# Tuning an antibody Fv against a DUF5666 domain

The target is a DUF5666 domain-containing protein from candidate-phyla bacteria: MTAGVALLLGMFVTADAASVRVRCEKRADRSKISVDGNDLAAGSYTATATSGASSVTAAAKNAVGDEVEFDFDSNANDVAAGATSIPASFIQGNAVTGSIINASGQTVASSTVGCRVKN

The starting binder is an antibody Fv: VH: QVQLQESGPGLVKPSQTLSLTCTVSAYSITSKYDYNWIRQHPGKGLEWIGYIYYDGDAYYNPSLKSRVTISRDTSKNQFSLKLSSVTAADTAVYYCARDYNNPVFDSWGQGTTLTVSS VL: DIQMTQSPSSLSASVGDRVTITCRASQNIIMFVAWYQQKPGKVPKPLIYSASQLQSGVPSRFSGSGSGTDFTLTISSLQPEDVATYFCHQTHGSHDTFGAGTKLELK

Modelled complex:
């Protein structure tokens, strides 16, 4: 009998899907964005922040555990502390899209949020 | 997980200052969250009062800005509302609420009723 | 200042009905609308964020749609436990505002 079933029983280890939390704040003289990835496989990641026609990509860094955090700021002290520099006018229309991108250049999570306005 | 609980006097006389406190459990109020005060008038909708950012800066509804102060005590993990010169129009249920991924309040306190009565 | 005009102010429907509640913003708010359910004597509970995203733990019979100025909350098949007041909420403007609410009752 050659009705043998070629069984490839792959055992899949499933992880939770990657996610991102985005927060943003617009002031008259400052833009501030955080893009925090969670449930990530081990590896190197970067993030983009997009608002209107403006976009910026952070320098890549390795996840710590299953998380990575990216900060974007127009404040010089926060940039000196490790935030990616953006102009104070970066946030347009009080909306930001944040994306987490893996080493292969694939977007693994993305979210669009409204920004808090401080005057 | 996070829990918010309002506390306050329940009854306040006209022209006095209302003072409410929200106690936050399970998360530090200095972590990356914003803490809001919201009120609900009897038989009516919701009105946003203001928030305090995790860095300590506070922002207010323009209609209330001249009478309102939101502050925090990080050693007690609390934030507070003061509303001066109250009138009967300030009678409401007062809620504290948290957000992170604006625009949704994902955690609310149980609310505390404030009555302004002469 | 962004006004949210919610309609209807109240409605009655039968178990199994499709229910639609709308909010209109006084200016373009893109998709920055949340919807809340408030059952009698309870605190508001988030249902929908970003116009159409279902909050965790919310039954799939709830859905949101719309963009710009016109937004809709839909209950595909009304259940007895859905008796509540429903509020829309915008966070696009300089300060948050809510719709006046829709009181949903069973026939």
């Amino acid at each position: 009998m050659t009705a043998g079933v070629a069984l490839l029983l792959g055992m899949f280890v499933t992880a939770d899907a990657a996610s991102v939390r985005v927060r943003c704040e617009k002031r008259a003289d400052r833009s501030k964005i955080s893009v925090d990835g969670n449930d990530l496989a081990a590896g190197s990641y970067t993030a983009t922040a997009t608002s209107g026609a403006s976009s910026v990509t952070a320098a890549a860094k390795n996840a710590v555990g299953d998380e990575v955090e990216f900060d974007f700021d127009s404040n010089a002290n926060d940039v000196a502390a490790g935030a990616t520099s953006i102009p104070a006018s970066f946030i347009q229309g009080n909306a930001v899209t944040g994306s987490i991108i893996n080493a292969s250049g694939q977007t693994v999570a993305s979210s669009t949020v409204g920004c808090r306005v401080k005057n | 997980q996070v829990q918010l609980q309002e506390s306050g006097p329940g009854l306040v006389k006209p022209s006095q200052t209302l003072s409410l406190t929200c106690t936050v459990s399970a998360y530090s109020i200095t972590s990356k969250y914003d803490y809001n005060w919201i009120r609900q008038h009897p038989g009516k909708g919701l009105e946003w009062i203001g928030y305090i950012y995790y860095d300590g800066d506070a922002y207010y509804n323009p209609s209330l800005k001249s009478r309102v102060t939101i502050s925090r005590d990080t050693s007690k993990n609390q934030f507070s509302l003061k509303l001066s010169s109250v009138t009967a129009a300030d009678t409401a249920v007062y809620y504290c609420a948290r957000d992170y991924n604006n625009p949704v309040f994902d955690s609310w306190g149980q609310g505390t009723t404030l009555t302004v009565s002469s | 200042d962004i006004q949210m005009t919610q309609s209807p102010s109240s409605l009655s429907a039968s178990v199994g009905d499709r229910v639609t509640i709308t909010c209109r913003a006084s200016q373009n708010i893109i998709m920055f609308v949340a919807w809340y359910q408030q059952k009698p004597g309870k605190v508001p509970k988030p249902l929908i964020y970003s116009a159409s995203q279902l909050q965790s733990g919310v039954p799939s019979r709830f859905s949101g749609s719309g963009s710009g100025t016109d937004f809709t909350l839909t209950i595909s098949s009304l259940q007895p436990e859905d008796v509540a007041t429903y509020f829309c909420h915008q966070t696009h403007g300089s300060h948050d505002t809510f719709g006046a609410g829709t009181k949903l009752e069973l026939k």

The site spans target strands carrying R21, R23, E25, K32, D36 and T112, and loops carrying N94, R116 and K118. Binder residues are prefixed H: (heavy) or L: (light), while target residues have no prefix. Numbering is sequential along each chain, not by an antibody scheme.

Every structure and binding effect here is computed, not measured. Each variant is built on the parent, the best design so far.

## Variant 1

Assuming H:D99→E were built, would it beat the parent at binding the target?

Prediction: Probably not; they would be about even. This CDR-H3 position forms a salt bridge with R116 as either aspartate or glutamate, so the extra methylene appears tolerated. The parent stays.

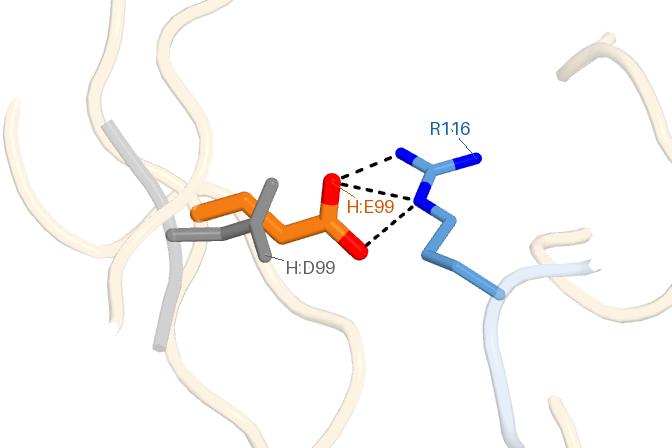
H:D99→E beside R116, with the old side chain gray, the new one orange and target residues blue. Each close-up shows one of several predicted models, with close polar atoms joined by dashes; some don't hold up in repeat predictions, and the text doesn't count them.

## Variant 2

How does H:Y59→D perform against the parent?

Prediction: It probably outperforms it by a wide margin. Both side chains rest against K118, but aspartate brings negative charge to this basic patch, which may explain the gain. Elsewhere in CDR-H2, the H:A58 backbone gains a hydrogen bond to K118 and H:D55 pairs with K32, although H:D57 now approaches the like-charged E25. This variant becomes the parent.

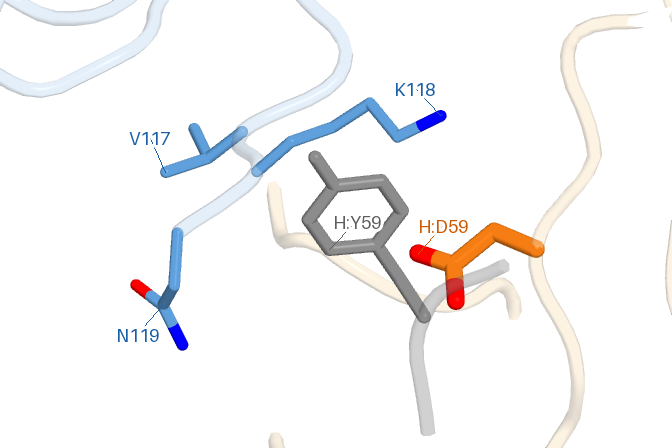
H:Y59→D with V117, K118 and N119.

## Variant 3

Is H:Y100→F/H:P103→N/L:Q53→T a weaker or stronger partner for the target?

Prediction: Weaker, it appears. In CDR-H3, H:N103 adds a hydrogen bond to the T112 backbone, while H:F100 loses the tyrosine's faint contact with S19. L:53 makes no lasting contact in either form. Elsewhere, H:Y51 and H:Y53 release R23 and H:A58 releases K118. Those losses may outweigh the gains, but no single substitution can be blamed. The parent stays.

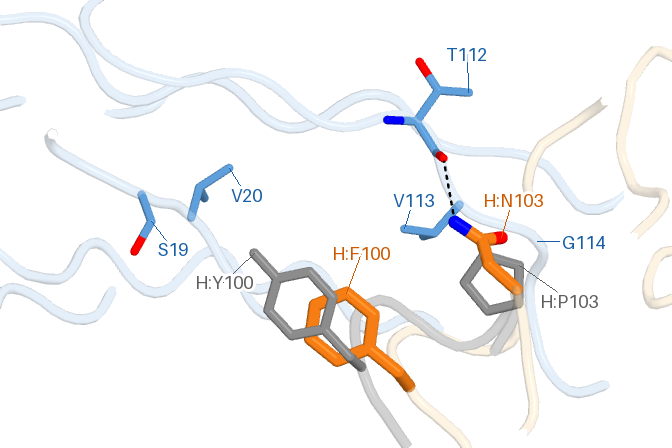
H:Y100→F/H:P103→N with S19, V20, T112, V113 and G114.

## Variant 4

How would H:D34→E change the interaction with the target?

Prediction: It would weaken it greatly. In CDR-H1, the aspartate bridges both R23 and R116, whereas the glutamate holds only R23. The H:D57–R27 and H:D99–R21 salt bridges and the H:D59–K118 contact also disappear. With these neighbors, the longer acid seems poorly placed to serve both arginines. The parent stays.

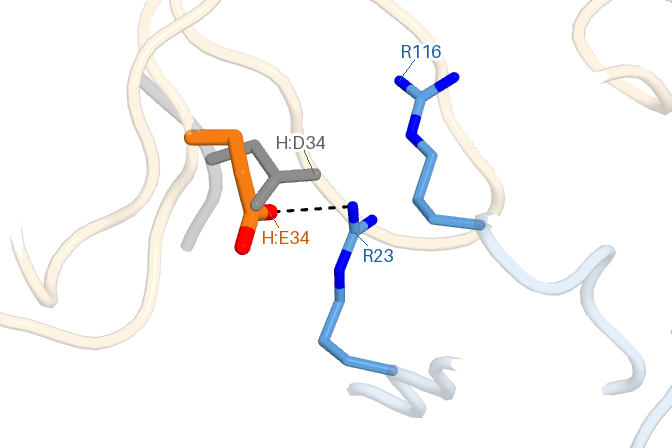
H:D34→E with R23 and R116.

## Variant 5

If H:Y51→D/H:D59→E/H:N102→M were built, would it bind better than the parent?

Prediction: Probably not; it would fall far short. H:Y51 hydrogen-bonds to R23 and lies against R116, H:D59 contacts K118, and H:N102 touches V113 while bonding to the G114 backbone. None of their replacements keeps a stable contact, and the pose shifts. Individual effects cannot be separated, but acidic substitutions evidently do not guarantee a gain, even near arginines. The parent stays.

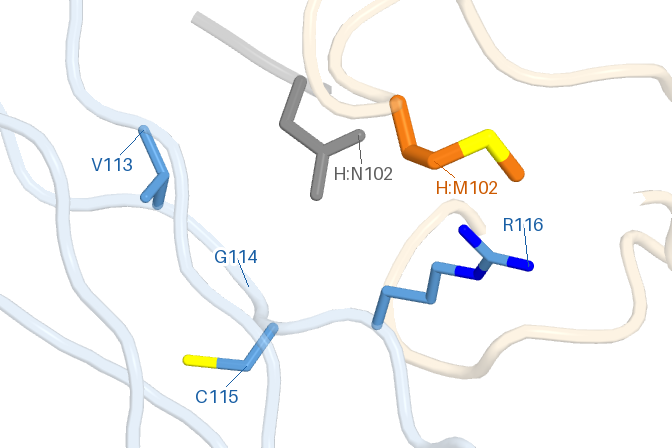
H:N102→M with V113, G114, C115 and R116.

## Variant 6

How does L:D96→S affect this binder compared with the parent?

Prediction: It probably underperforms the parent. The CDR-L3 aspartate forms a salt bridge with R116, while the short, neutral serine finds no steady partner. The pose shifts and heavy-chain contacts rearrange, suggesting that this bridge helps position the Fv. The parent stays.

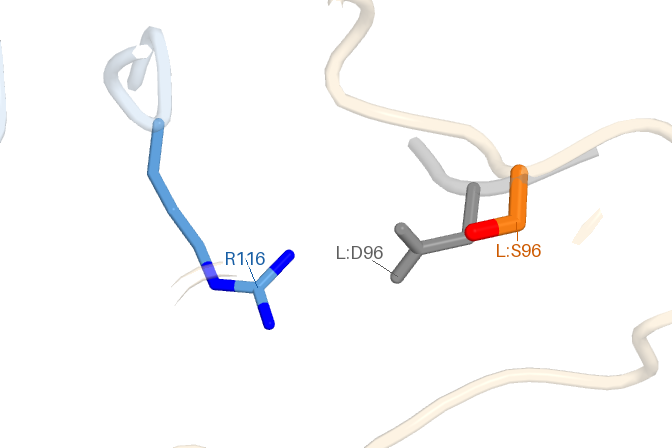
L:D96→S beside R116.

## Variant 7

Does H:N101→I make a weaker or stronger partner?

Prediction: Much weaker, it appears. The CDR-H3 asparagine hydrogen-bonds to S111, which an isoleucine side chain cannot do. The Fv adopts a different pose, with H:I101 against R23, E25, K32, I33 and S34. The polar amide may help select the original orientation, and the new packing apparently does not compensate. The parent stays.

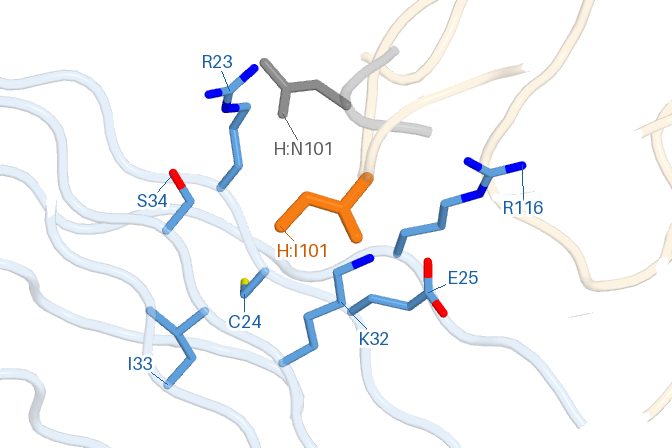
H:N101→I, with the old binder laid onto the new pose, near R23, E25, K32, I33 and S34.

## Variant 8

What would H:D34→Q/L:S50→T/L:S94→R do to the interaction?

Prediction: It would weaken it sharply. No reliable pose emerges, so the new contacts are unknown. In the parent, H:D34 bridges R23 and R116, L:S50 grazes T112, and L:S94 bonds to the V117 backbone. Removing an acid and adding an arginine near this basic surface are plausible causes, though neither is isolated. The parent stays.

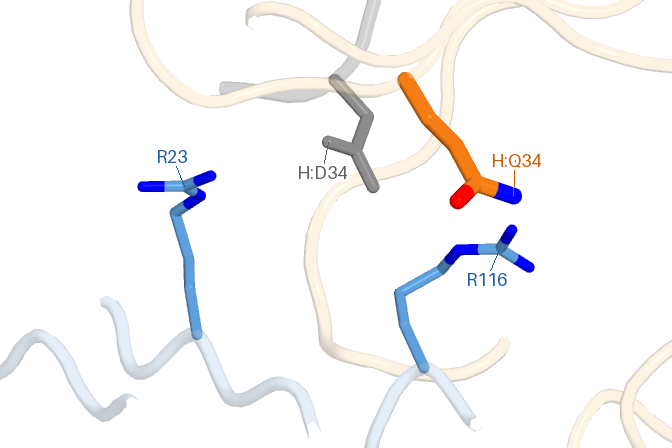
H:D34→Q with R23 and R116.

## Variant 9

Assuming H:D59→L were built, would it outbind the parent?

Prediction: Probably not; it would trail far behind. Leucine gives up the K118 contact and only brushes V117, while the H:D57–R27 and H:D99–R21 salt bridges break. Since aspartate outperforms both tyrosine and leucine, this position seems to prefer a small acid to hydrophobic bulk. The parent stays.

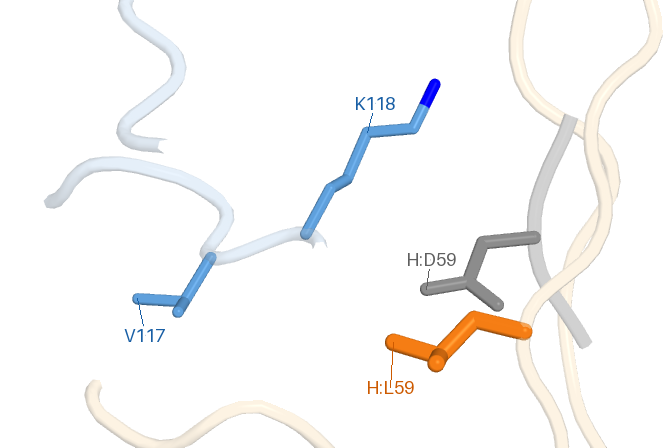
H:D59→L with V117 and K118.

## Variant 10

How does H:Y33→T/H:D34→E/L:H92→L compare with the parent?

Prediction: It probably outperforms it. H:T33 only skims R21, where the tyrosine packed, and H:Y100 gains packing there. L:L92 sits against N94, as the histidine did. H:E34 leans on R23 and bridges both R23 and R116, while H:D57 trades R27 for R23. The H:D59–K118 and H:D99–R21 contacts are lost.

Alone, H:D34→E misses R116 and scores far below the same parent, so context matters. The smaller neighbor at H:33 may let glutamate settle differently, but no variant tests that separately. All three substitutions carry forward.

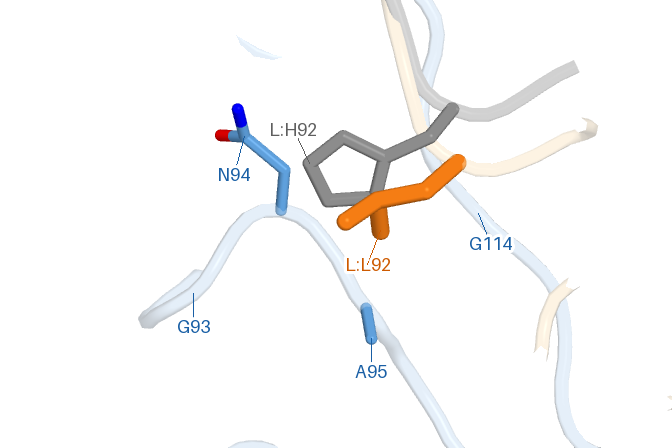
L:H92→L with G93, N94, A95 and G114.

## Variant 11

Is H:E34→K a weaker or stronger partner for the target?

Prediction: Weaker, it appears. Reversing the charge removes both salt bridges, to R23 and R116, and leaves lysine only marginally in contact with R23. H:Y51 also loses its hold on both arginines. Repulsion between positive charges is a likely cause. The parent stays.

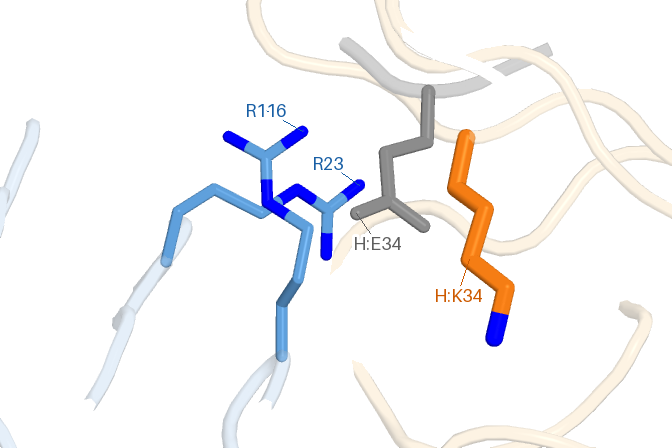
H:E34→K with R23 and R116.

## Variant 12

How would L:F32→L change the interaction with the target?

Prediction: It would strengthen it. The CDR-L1 phenylalanine covers A95, T112, V113 and G114, whereas leucine meets only T112 and V113. Elsewhere, H:N36 gains a hydrogen bond to R116, H:N101 gains one to N38, and L:S94 settles against R116, though some R23 contacts lapse. The smaller hydrophobic group may let the surrounding loops seat better. This variant becomes the parent.

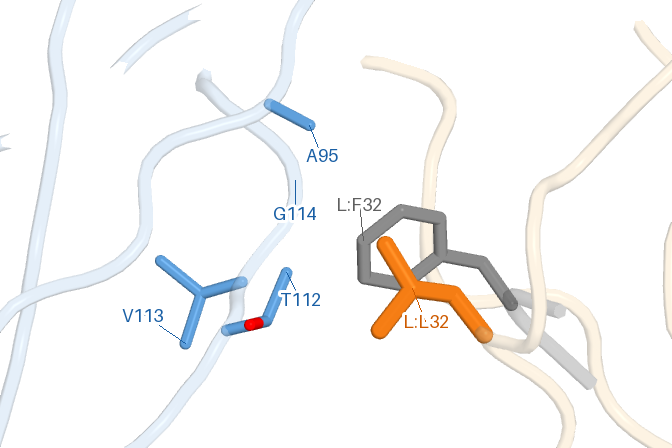
L:F32→L with A95, T112, V113 and G114.

## Variant 13

If H:Y53→F were built, would it beat the parent at binding?

Prediction: Probably not; the two would be roughly level. Either CDR-H2 ring lies against R23, so the hydroxyl seems dispensable. H:N101 gains a hydrogen bond to S19 and H:T33 loses its packing on R21, with little net effect. The parent stays.

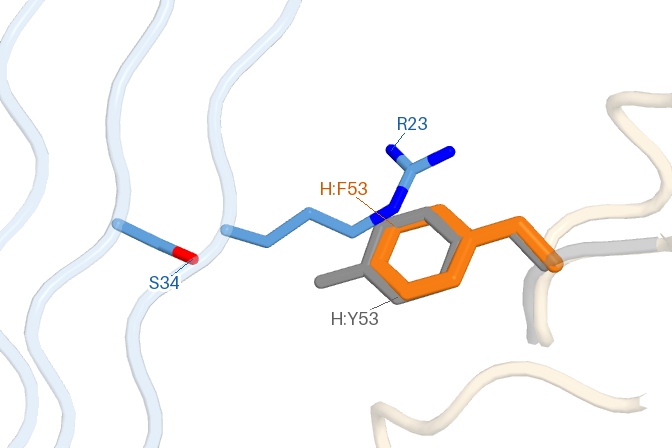
H:Y53→F with R23 and S34.

## Variant 14

How does H:Y100→D fare against the parent?

Prediction: It probably underperforms it. Tyrosine both packs against R21 and hydrogen-bonds to it. Aspartate offers a salt bridge and a backbone hydrogen bond instead, but the packing goes, as do the H:N36–R116 and H:N101–N38 bonds. An aromatic surface along this arginine seems worth more than a complementary charge. The parent stays.

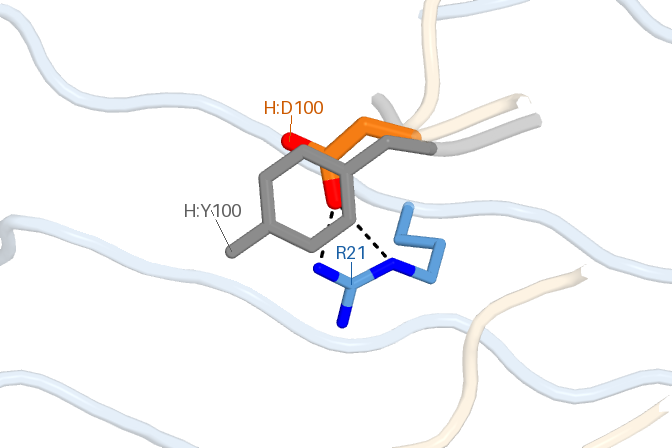
H:Y100→D beside R21.

## The resulting design

Variant 12 is the best overall, carrying H:Y33→T/H:D34→E/H:Y59→D/L:F32→L/L:H92→L. It is predicted to bind far better than the starting Fv, with a confidently modelled interface.

Its sequence is: VH: QVQLQESGPGLVKPSQTLSLTCTVSAYSITSKTEYNWIRQHPGKGLEWIGYIYYDGDADYNPSLKSRVTISRDTSKNQFSLKLSSVTAADTAVYYCARDYNNPVFDSWGQGTTLTVSS VL: DIQMTQSPSSLSASVGDRVTITCRASQNIIMLVAWYQQKPGKVPKPLIYSASQLQSGVPSRFSGSGSGTDFTLTISSLQPEDVATYFCHQTLGSHDTFGAGTKLELK

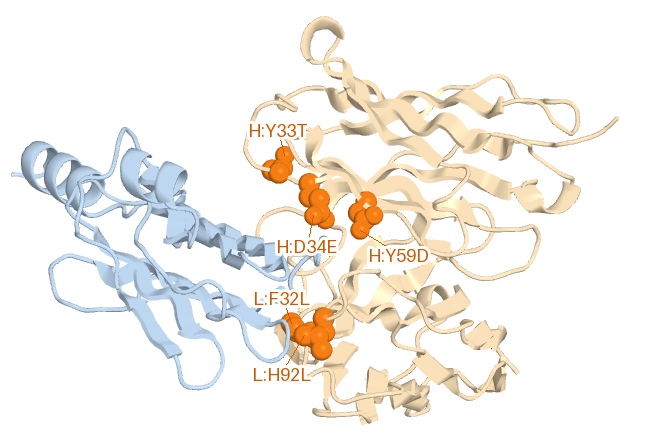
The whole final complex, with the target pale blue, the binder pale orange and side chains that differ from the start as orange spheres.

## What this target wants

The predictions favor well-placed acids facing the target's basic residues: H:34 bridging R23 and R116, L:D96 on R116, and H:D57 between R23 and K118. Glutamate succeeds at H:34 only alongside H:T33 and L:L92. Aspartate is preferred at H:59, although it makes no steady contact in the final model.

They also favor aromatic rings against the arginines: H:Y51 on R116, tyrosine or phenylalanine at H:53 on R23, and H:Y100 on R21. Leucine suits L:32 beside T112 and V113, and asparagine suits H:101. In the final model, H:K32 pairs with D36 and D71, while L:L92 and L:S94 hold N94 and the R116–V117 loop.

The predictions argue against a positive charge at H:34, losing the acid at L:96, hydrophobic residues at H:59 or H:101, and trading the H:100 ring for an acid.